# Designing a minibinder against a Rhodobacterales thioesterase

A histidine, able both to pack and to hydrogen bond, sits near the end of a helix in this Rhodobacterales thioesterase, among acidic and small nonpolar residues. An 81-residue minibinder faces this helix and the following loop. Every structure and binding effect described here is computed, not measured.

Target sequence: MTDVPFLTPLSPNQQRAFGLTEPWPLALADRVRFAELDPLNHVNNVAYLIWFEGARVTYFKHVGLTTYTAPDSEPRIVIRRGEIDWLQEMRADEEYVVVTRTVDYRTTSFTLRQEIWSGGTVRAAFTCVIVLLMPDGSGRMPIPEPVRDRFHAVDGVERRVDAP

Starting binder: NDPGREIELLLVSLTDRKDLWFPVLATILERRGDFYRVRFPSGWIGSFRFTGDDRRDRMILRNARTGRVIKEFRVRIEREN

Predicted starting complex, target first:
Amino acid sequence: MTDVPFLTPLSPNQQRAFGLTEPWPLALADRVRFAELDPLNHVNNVAYLIWFEGARVTYFKHVGLTTYTAPDSEPRIVIRRGEIDWLQEMRADEEYVVVTRTVDYRTTSFTLRQEIWSGGTVRAAFTCVIVLLMPDGSGRMPIPEPVRDRFHAVDGVERRVDAP
Amino acid sequence: NDPGREIELLLVSLTDRKDLWFPVLATILERRGDFYRVRFPSGWIGSFRFTGDDRRDRMILRNARTGRVIKEFRVRIEREN
């Protein structure tokens, strides 16, 4: 068993103990479950996406974007596009860490990078563009200032000045 | 005077009317009297003079690579380890 807790954000030291040379803004540990295996005893491709999603949910709460308890007053968070690389197989009982960070942001959207690490190597990577919509879905919503401040202090990113 | 020690800061934008302070754990790089220079998880650098009056205490956050000022915050020290 690793010395890291499951489903609780890992400290920088815990991340390094798992094999991450540079700490990420959010890192969550878990273990492959039997139900996630395909008939060849490898983790099926869909499971990686489920792990990424769980980490994104935690990340959005962590940066203060939503609580998921007040849908009528909180931004709707949607993926506009994404790209996944399945890099290396995973097997039963492997422990892994899902890491998440914002790599850039604009007025109403931001780009996330997520990776799954196990055994000291990256097993899958996901890059996606997240768009904020008004709670009723009527149009795009600016990223709130407190969230932008967190992006600056924790993720180390600034607003891109590109045209929309 | 304790470089490398962790410090828990509360930050809020100067223009934030809701006082939505957020905590960030940082590492002290330099302390001289009431002056602090800290490194954030981003790797970026914060500098502030701490008097204990959160209406006057201000921290400037800079990009560590470029030195450019990112933002100025109101700052409180929540815990100094």

Replacements are always in the binder, and residues numbered 145 to 158 are the target's. Each design is built on and compared with the baseline, the best design so far.

## The helix face

Q: Ser13 hydrogen bonds to Glu145, Phe40 packs against Ala153, and Ile70 against His152 and Glu158. What follows from serine 13 to glutamate, phenylalanine 40 to leucine and isoleucine 70 to leucine?

A: This design is expected to be a weaker binder. It has no reliable placement. Glu13 may repel Glu145, though no replacement is isolated.

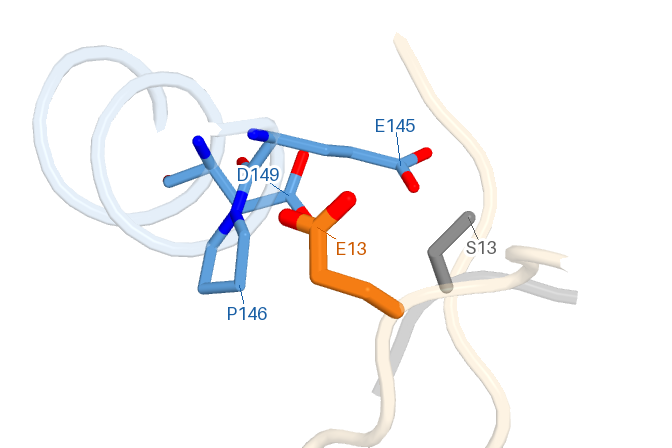
Serine 13 to glutamate, overlaid on the baseline pose near Glu145, Pro146 and Asp149, with the old side chain gray, the new orange and the target blue. Here and below, any dashes link polar atoms that lie close in one sampled model; the text follows the consensus of the predictions, so the two can differ.

Q: Lys71 forms salt bridges with Glu145 and Asp149. What does lysine 71 to aspartate do?

A: Binding is far less likely, by the model. No dependable pose emerges, probably because a negative charge now faces two acids.

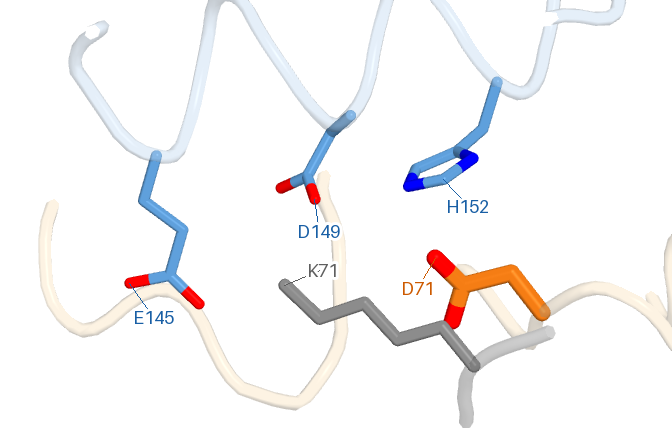
Lysine 71 to aspartate, with Glu145, Asp149 and His152.

Q: Asp16 lacks steady contacts, Val24 grazes Ala153 and Val154, and Trp44 lies against His152 and loop residues 156 to 158. How about aspartate 16 to threonine, valine 24 to tyrosine and tryptophan 44 to aspartate?

A: A much weaker binder is expected. Its position is uncertain; trading a broad ring for an acid near Glu158 is one plausible cause.

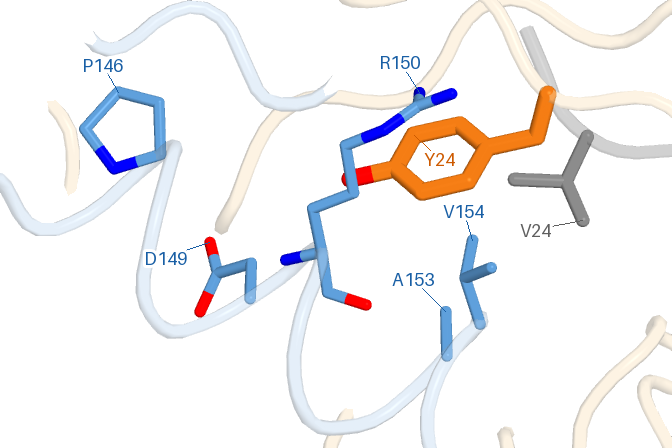
Valine 24 to tyrosine, with Arg150, Ala153 and Val154.

Q: Leu20 has no steady partner, Val24 skims the helix, and Lys71 pairs with its acids. What comes of leucine 20 to arginine, valine 24 to alanine and lysine 71 to methionine?

A: The design is less likely to bind, by the model. The pose is unresolved. Methionine offers the acids no good polar partner, which may contribute.

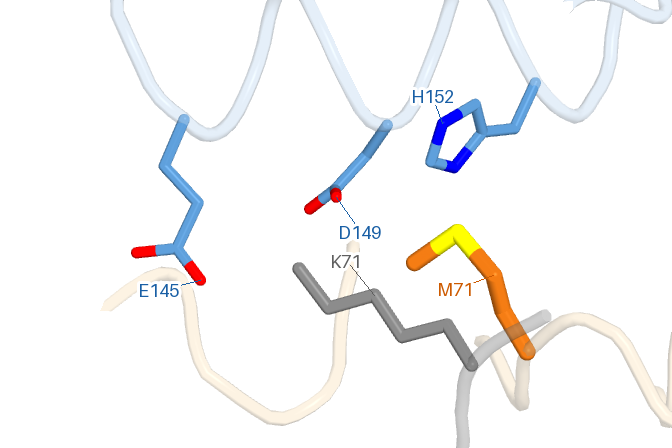
Lysine 71 to methionine, with Glu145, Asp149 and His152.

## The end of the helix and the loop

Q: Ser42, in a binder loop, hydrogen bonds to the backbone of Ala153 and Val154 and packs against Val154. What about serine 42 to threonine?

A: It is expected to be a weaker binder. No trustworthy pose shows why, though the added methyl might disturb those bonds.

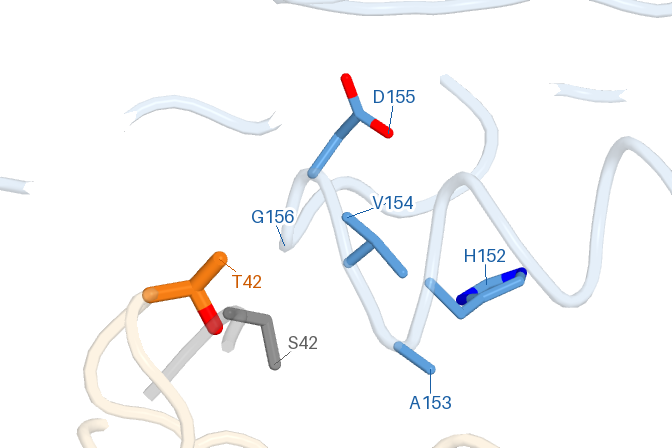
Serine 42 to threonine, with Ala153, Val154 and Gly156.

Q: Starting again from those same contacts, what happens with leucine 20 to threonine, serine 42 to threonine and lysine 71 to serine?

A: A much stronger binder is expected, and all three replacements enter the baseline. Thr20 has no steady contact, Thr42 gives up the hydrogen bonds and rests on Gly156, and Ser71 hydrogen bonds to Asp149 and His152. Ser13 gains contacts with Pro146 and Asp149, including a hydrogen bond to the latter.

Short Ser71 may let the helix settle differently, but no replacement earns sole credit. Since Thr42 alone is unfavorable, its surroundings seem to matter.

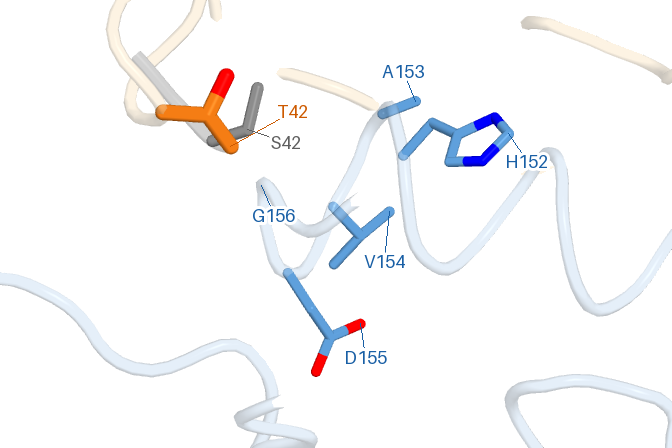
Serine 42 to threonine, with His152, Val154 and Gly156.

Q: Ile70, on the binder's sixth strand, packs against His152 and Glu158. What does isoleucine 70 to leucine do alone?

A: This design is more likely to bind, by the model, and becomes the baseline. Leu70 keeps both contacts and adds a backbone hydrogen bond to His152. Thr15 now hydrogen bonds to Glu145, and Ser71 packs against Asp149. Branching farther from the backbone may let the strand approach more closely, a benefit not apparent in the first design's different context.

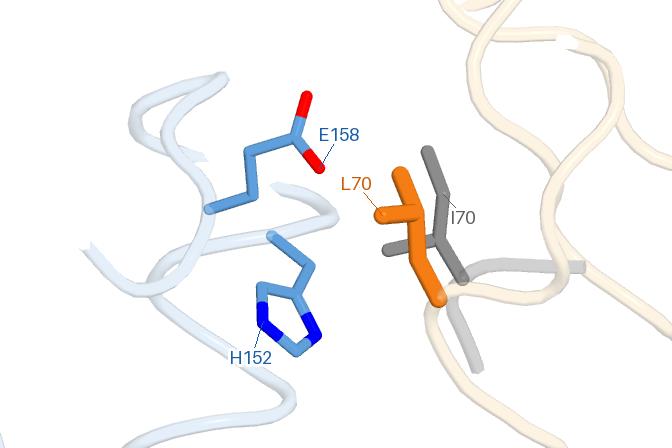
Isoleucine 70 to leucine, with His152 and Glu158.

Q: Asn63 hydrogen bonds to Glu158. How does asparagine 63 to glutamine fare?

A: It is expected to be a weaker binder. Gln63 keeps that bond, but the one between Thr15 and Glu145 disappears. The longer side chain may nudge the whole binder.

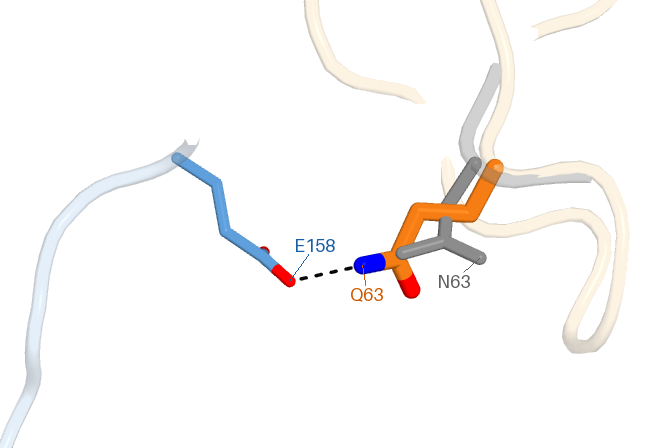
Asparagine 63 to glutamine, with Glu158.

Q: Trp44 now hydrogen bonds to the backbone of His152 and covers Gly156. What follows from tryptophan 44 to glutamine?

A: By the model, binding is far less likely. No clear pose remains. Glutamine can donate a hydrogen bond, so the missing flat ring is probably the problem.

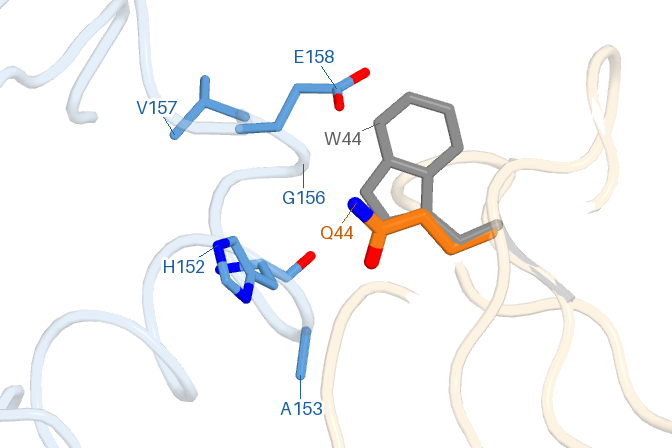
Tryptophan 44 to glutamine, overlaid on the baseline pose near His152, Gly156 and Glu158.

## Around Ala153 and Val154

Q: Thr20 brushes Arg150, Phe22 packs against Arg150, Ala153 and Val154, and Thr42 against Val154 and Gly156. What about threonine 20 to valine, phenylalanine 22 to glutamate and threonine 42 to isoleucine?

A: The result is expected to be a much weaker binder. It cannot be placed reliably; a charge at position 22 may be costly against nonpolar Ala153 and Val154.

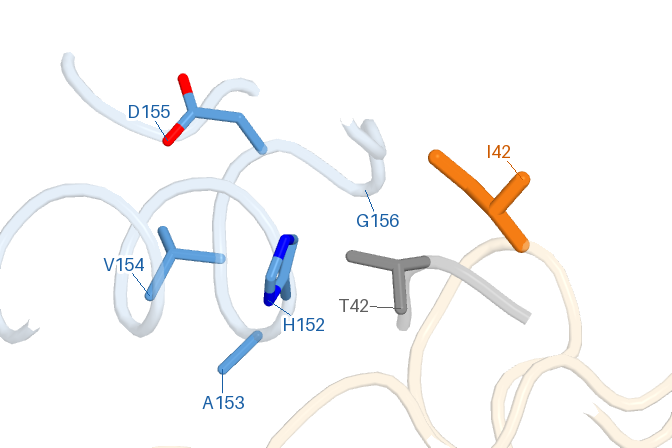
Threonine 42 to isoleucine, overlaid on the baseline pose near Val154 and Gly156.

Q: Leu11 grazes Ala153, Phe40 packs against it, and Ser13 meets Pro146 and hydrogen bonds to Asp149. What comes of leucine 11 to valine, serine 13 to alanine and phenylalanine 40 to histidine?

A: This design is far less likely to bind, by the model. Val11 loses contact, Ala13 only packs against Asp149, and His40 just skims Ala153 and Val154. Thr15 and Trp44 lose their hydrogen bonds and Thr42 leaves Val154, suggesting a general loosening.

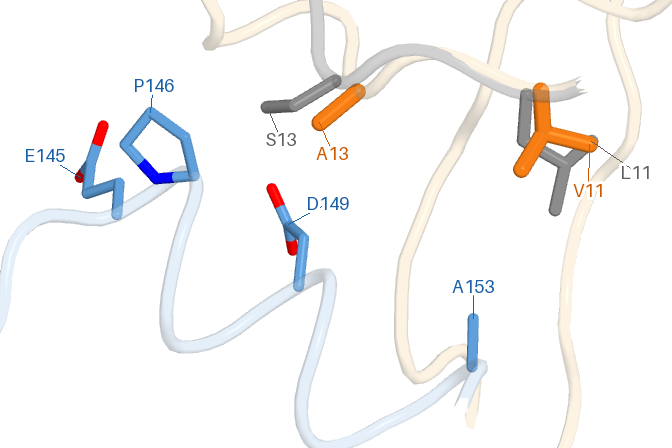
Serine 13 to alanine and leucine 11 to valine, with Pro146, Asp149 and Ala153.

## Around His152 and Asp149

Q: Trp44 and Leu70 both hydrogen bond with His152, while Glu72 brushes Asp149. How about tryptophan 44 to leucine, leucine 70 to histidine and glutamate 72 to tyrosine?

A: A much weaker binder is expected. The pose is uncertain. Leu44 lacks both the ring and its hydrogen-bond donor, which could explain part of the loss.

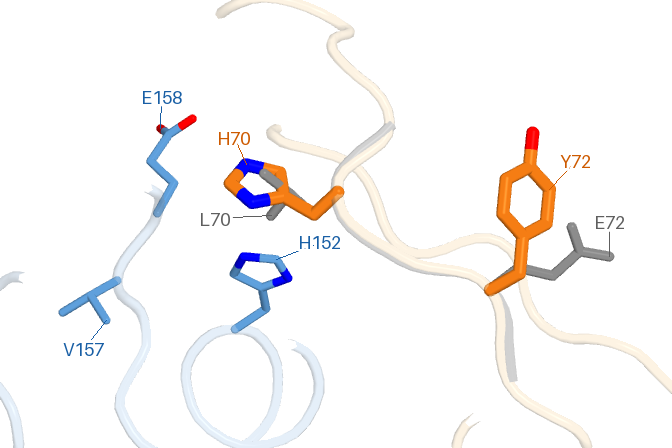
Leucine 70 to histidine and glutamate 72 to tyrosine, overlaid on the baseline pose near His152, Val157 and Glu158.

Q: Thr15 hydrogen bonds to Glu145, Arg68 forms a salt bridge with Glu158, and Ser71 bonds to Asp149 and His152. What happens with threonine 15 to aspartate, arginine 68 to lysine and serine 71 to valine?

A: Binding becomes far less likely, by the model. Asp15 puts a like charge beside Glu145, Lys68 has no steady contact, and Val71 packs without hydrogen bonding. Leu70 also loses its backbone bond. These polar losses probably add up.

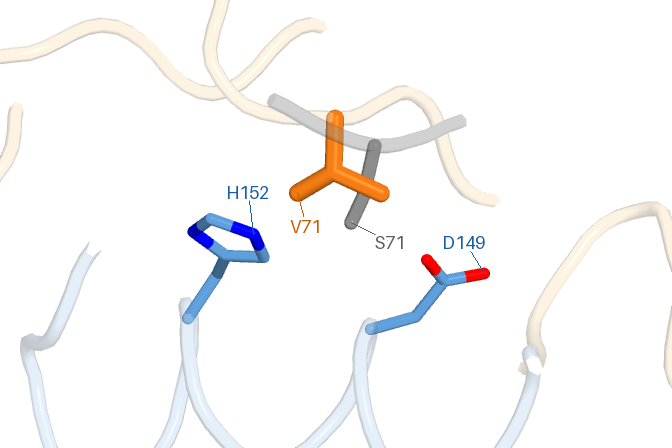
Serine 71 to valine, with Asp149 and His152.

Q: Leu61 packs against His152 and Ala153, Leu70 against His152 and Glu158, and Phe73 against Asp149 and Ala153. What follows from leucine 61 to asparagine, leucine 70 to alanine and phenylalanine 73 to aspartate?

A: It is expected to be a much weaker binder. No convincing pose forms, perhaps because nonpolar cover is stripped away and an acid faces Asp149.

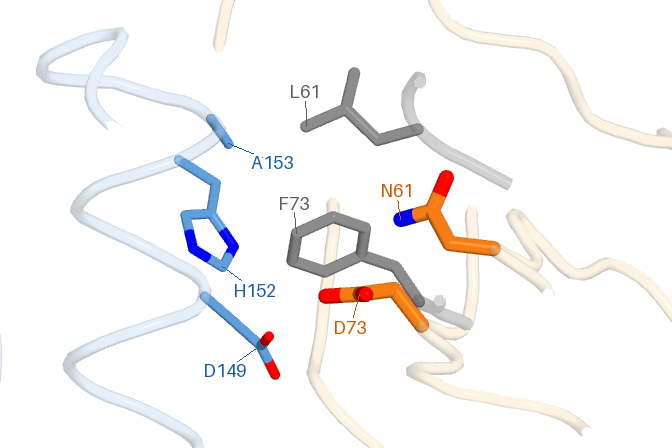
Phenylalanine 73 to aspartate and leucine 61 to asparagine, overlaid on the baseline pose near Asp149, His152 and Ala153.

Q: Ser13 and Ser71 hydrogen bond to Asp149, and Phe22 lies over Arg150, Ala153 and Val154. What about serine 13 to leucine, phenylalanine 22 to alanine and serine 71 to lysine?

A: The model makes this design far less likely to bind. Its placement is unresolved. Losing both hydroxyls and the ring may outweigh any salt bridges the restored lysine could offer.

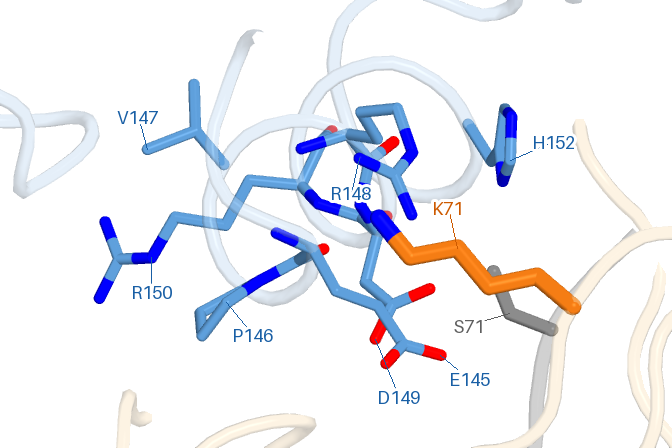
Serine 71 to lysine, overlaid on the baseline pose near Glu145, Asp149 and His152.

Q: Asp16 now touches Pro146, Phe22 covers the helix, and Leu70 meets His152 and Glu158. What comes of aspartate 16 to serine, phenylalanine 22 to isoleucine and leucine 70 to arginine?

A: A much weaker binder is expected. There is no firm pose to explain it, though isoleucine may cover too little of the helix.

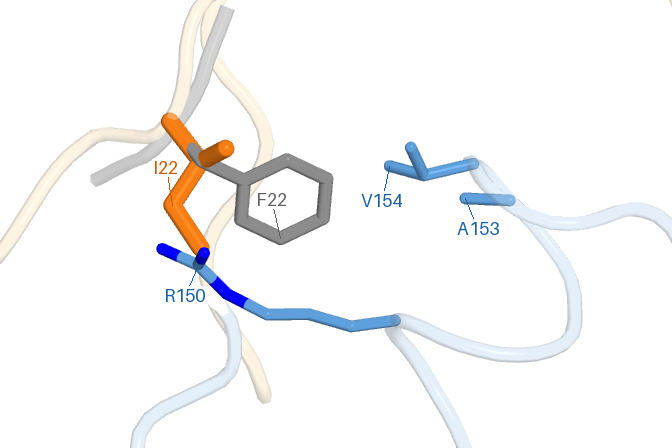
Phenylalanine 22 to isoleucine, overlaid on the baseline pose near Arg150, Ala153 and Val154.

## The whole interface

The best design carries Thr20, Thr42, Leu70 and Ser71. It has a confidently predicted interface and is expected to be a much stronger binder than the start.

Final binder: NDPGREIELLLVSLTDRKDTWFPVLATILERRGDFYRVRFPTGWIGSFRFTGDDRRDRMILRNARTGRVLSEFRVRIEREN

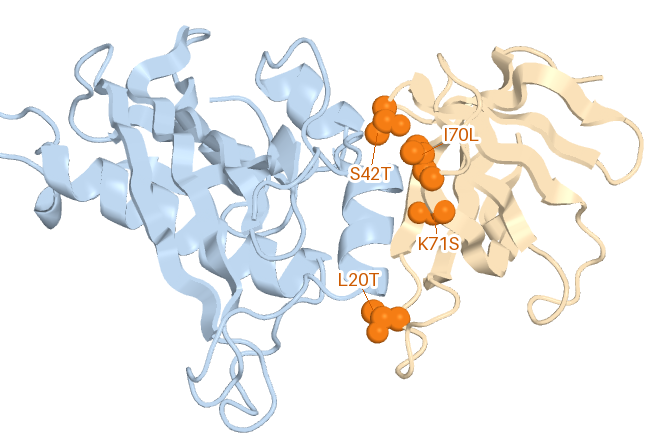
The final complex, with the target pale blue, the binder pale orange and side chains that differ from the start as orange spheres.

The predictions favor nonpolar cover around the target's Ala153, from the binder's Phe22, Phe40, Leu61 and Phe73. Near His152 and Gly156, they favor tryptophan at position 44 and leucine at 70, with Thr42 accepted in combination. Small hydroxyl side chains at 13, 15 and 71 suit Glu145 and Asp149, while Asn63 and Arg68 hold Glu158.

They disfavor acids facing these acidic residues, loss of the aromatic rings, and glutamine at 63. Evidence is firmest at positions 44, 63 and 70 and against aspartate at 71, where single replacements stand alone; most other preferences are inferred from combinations.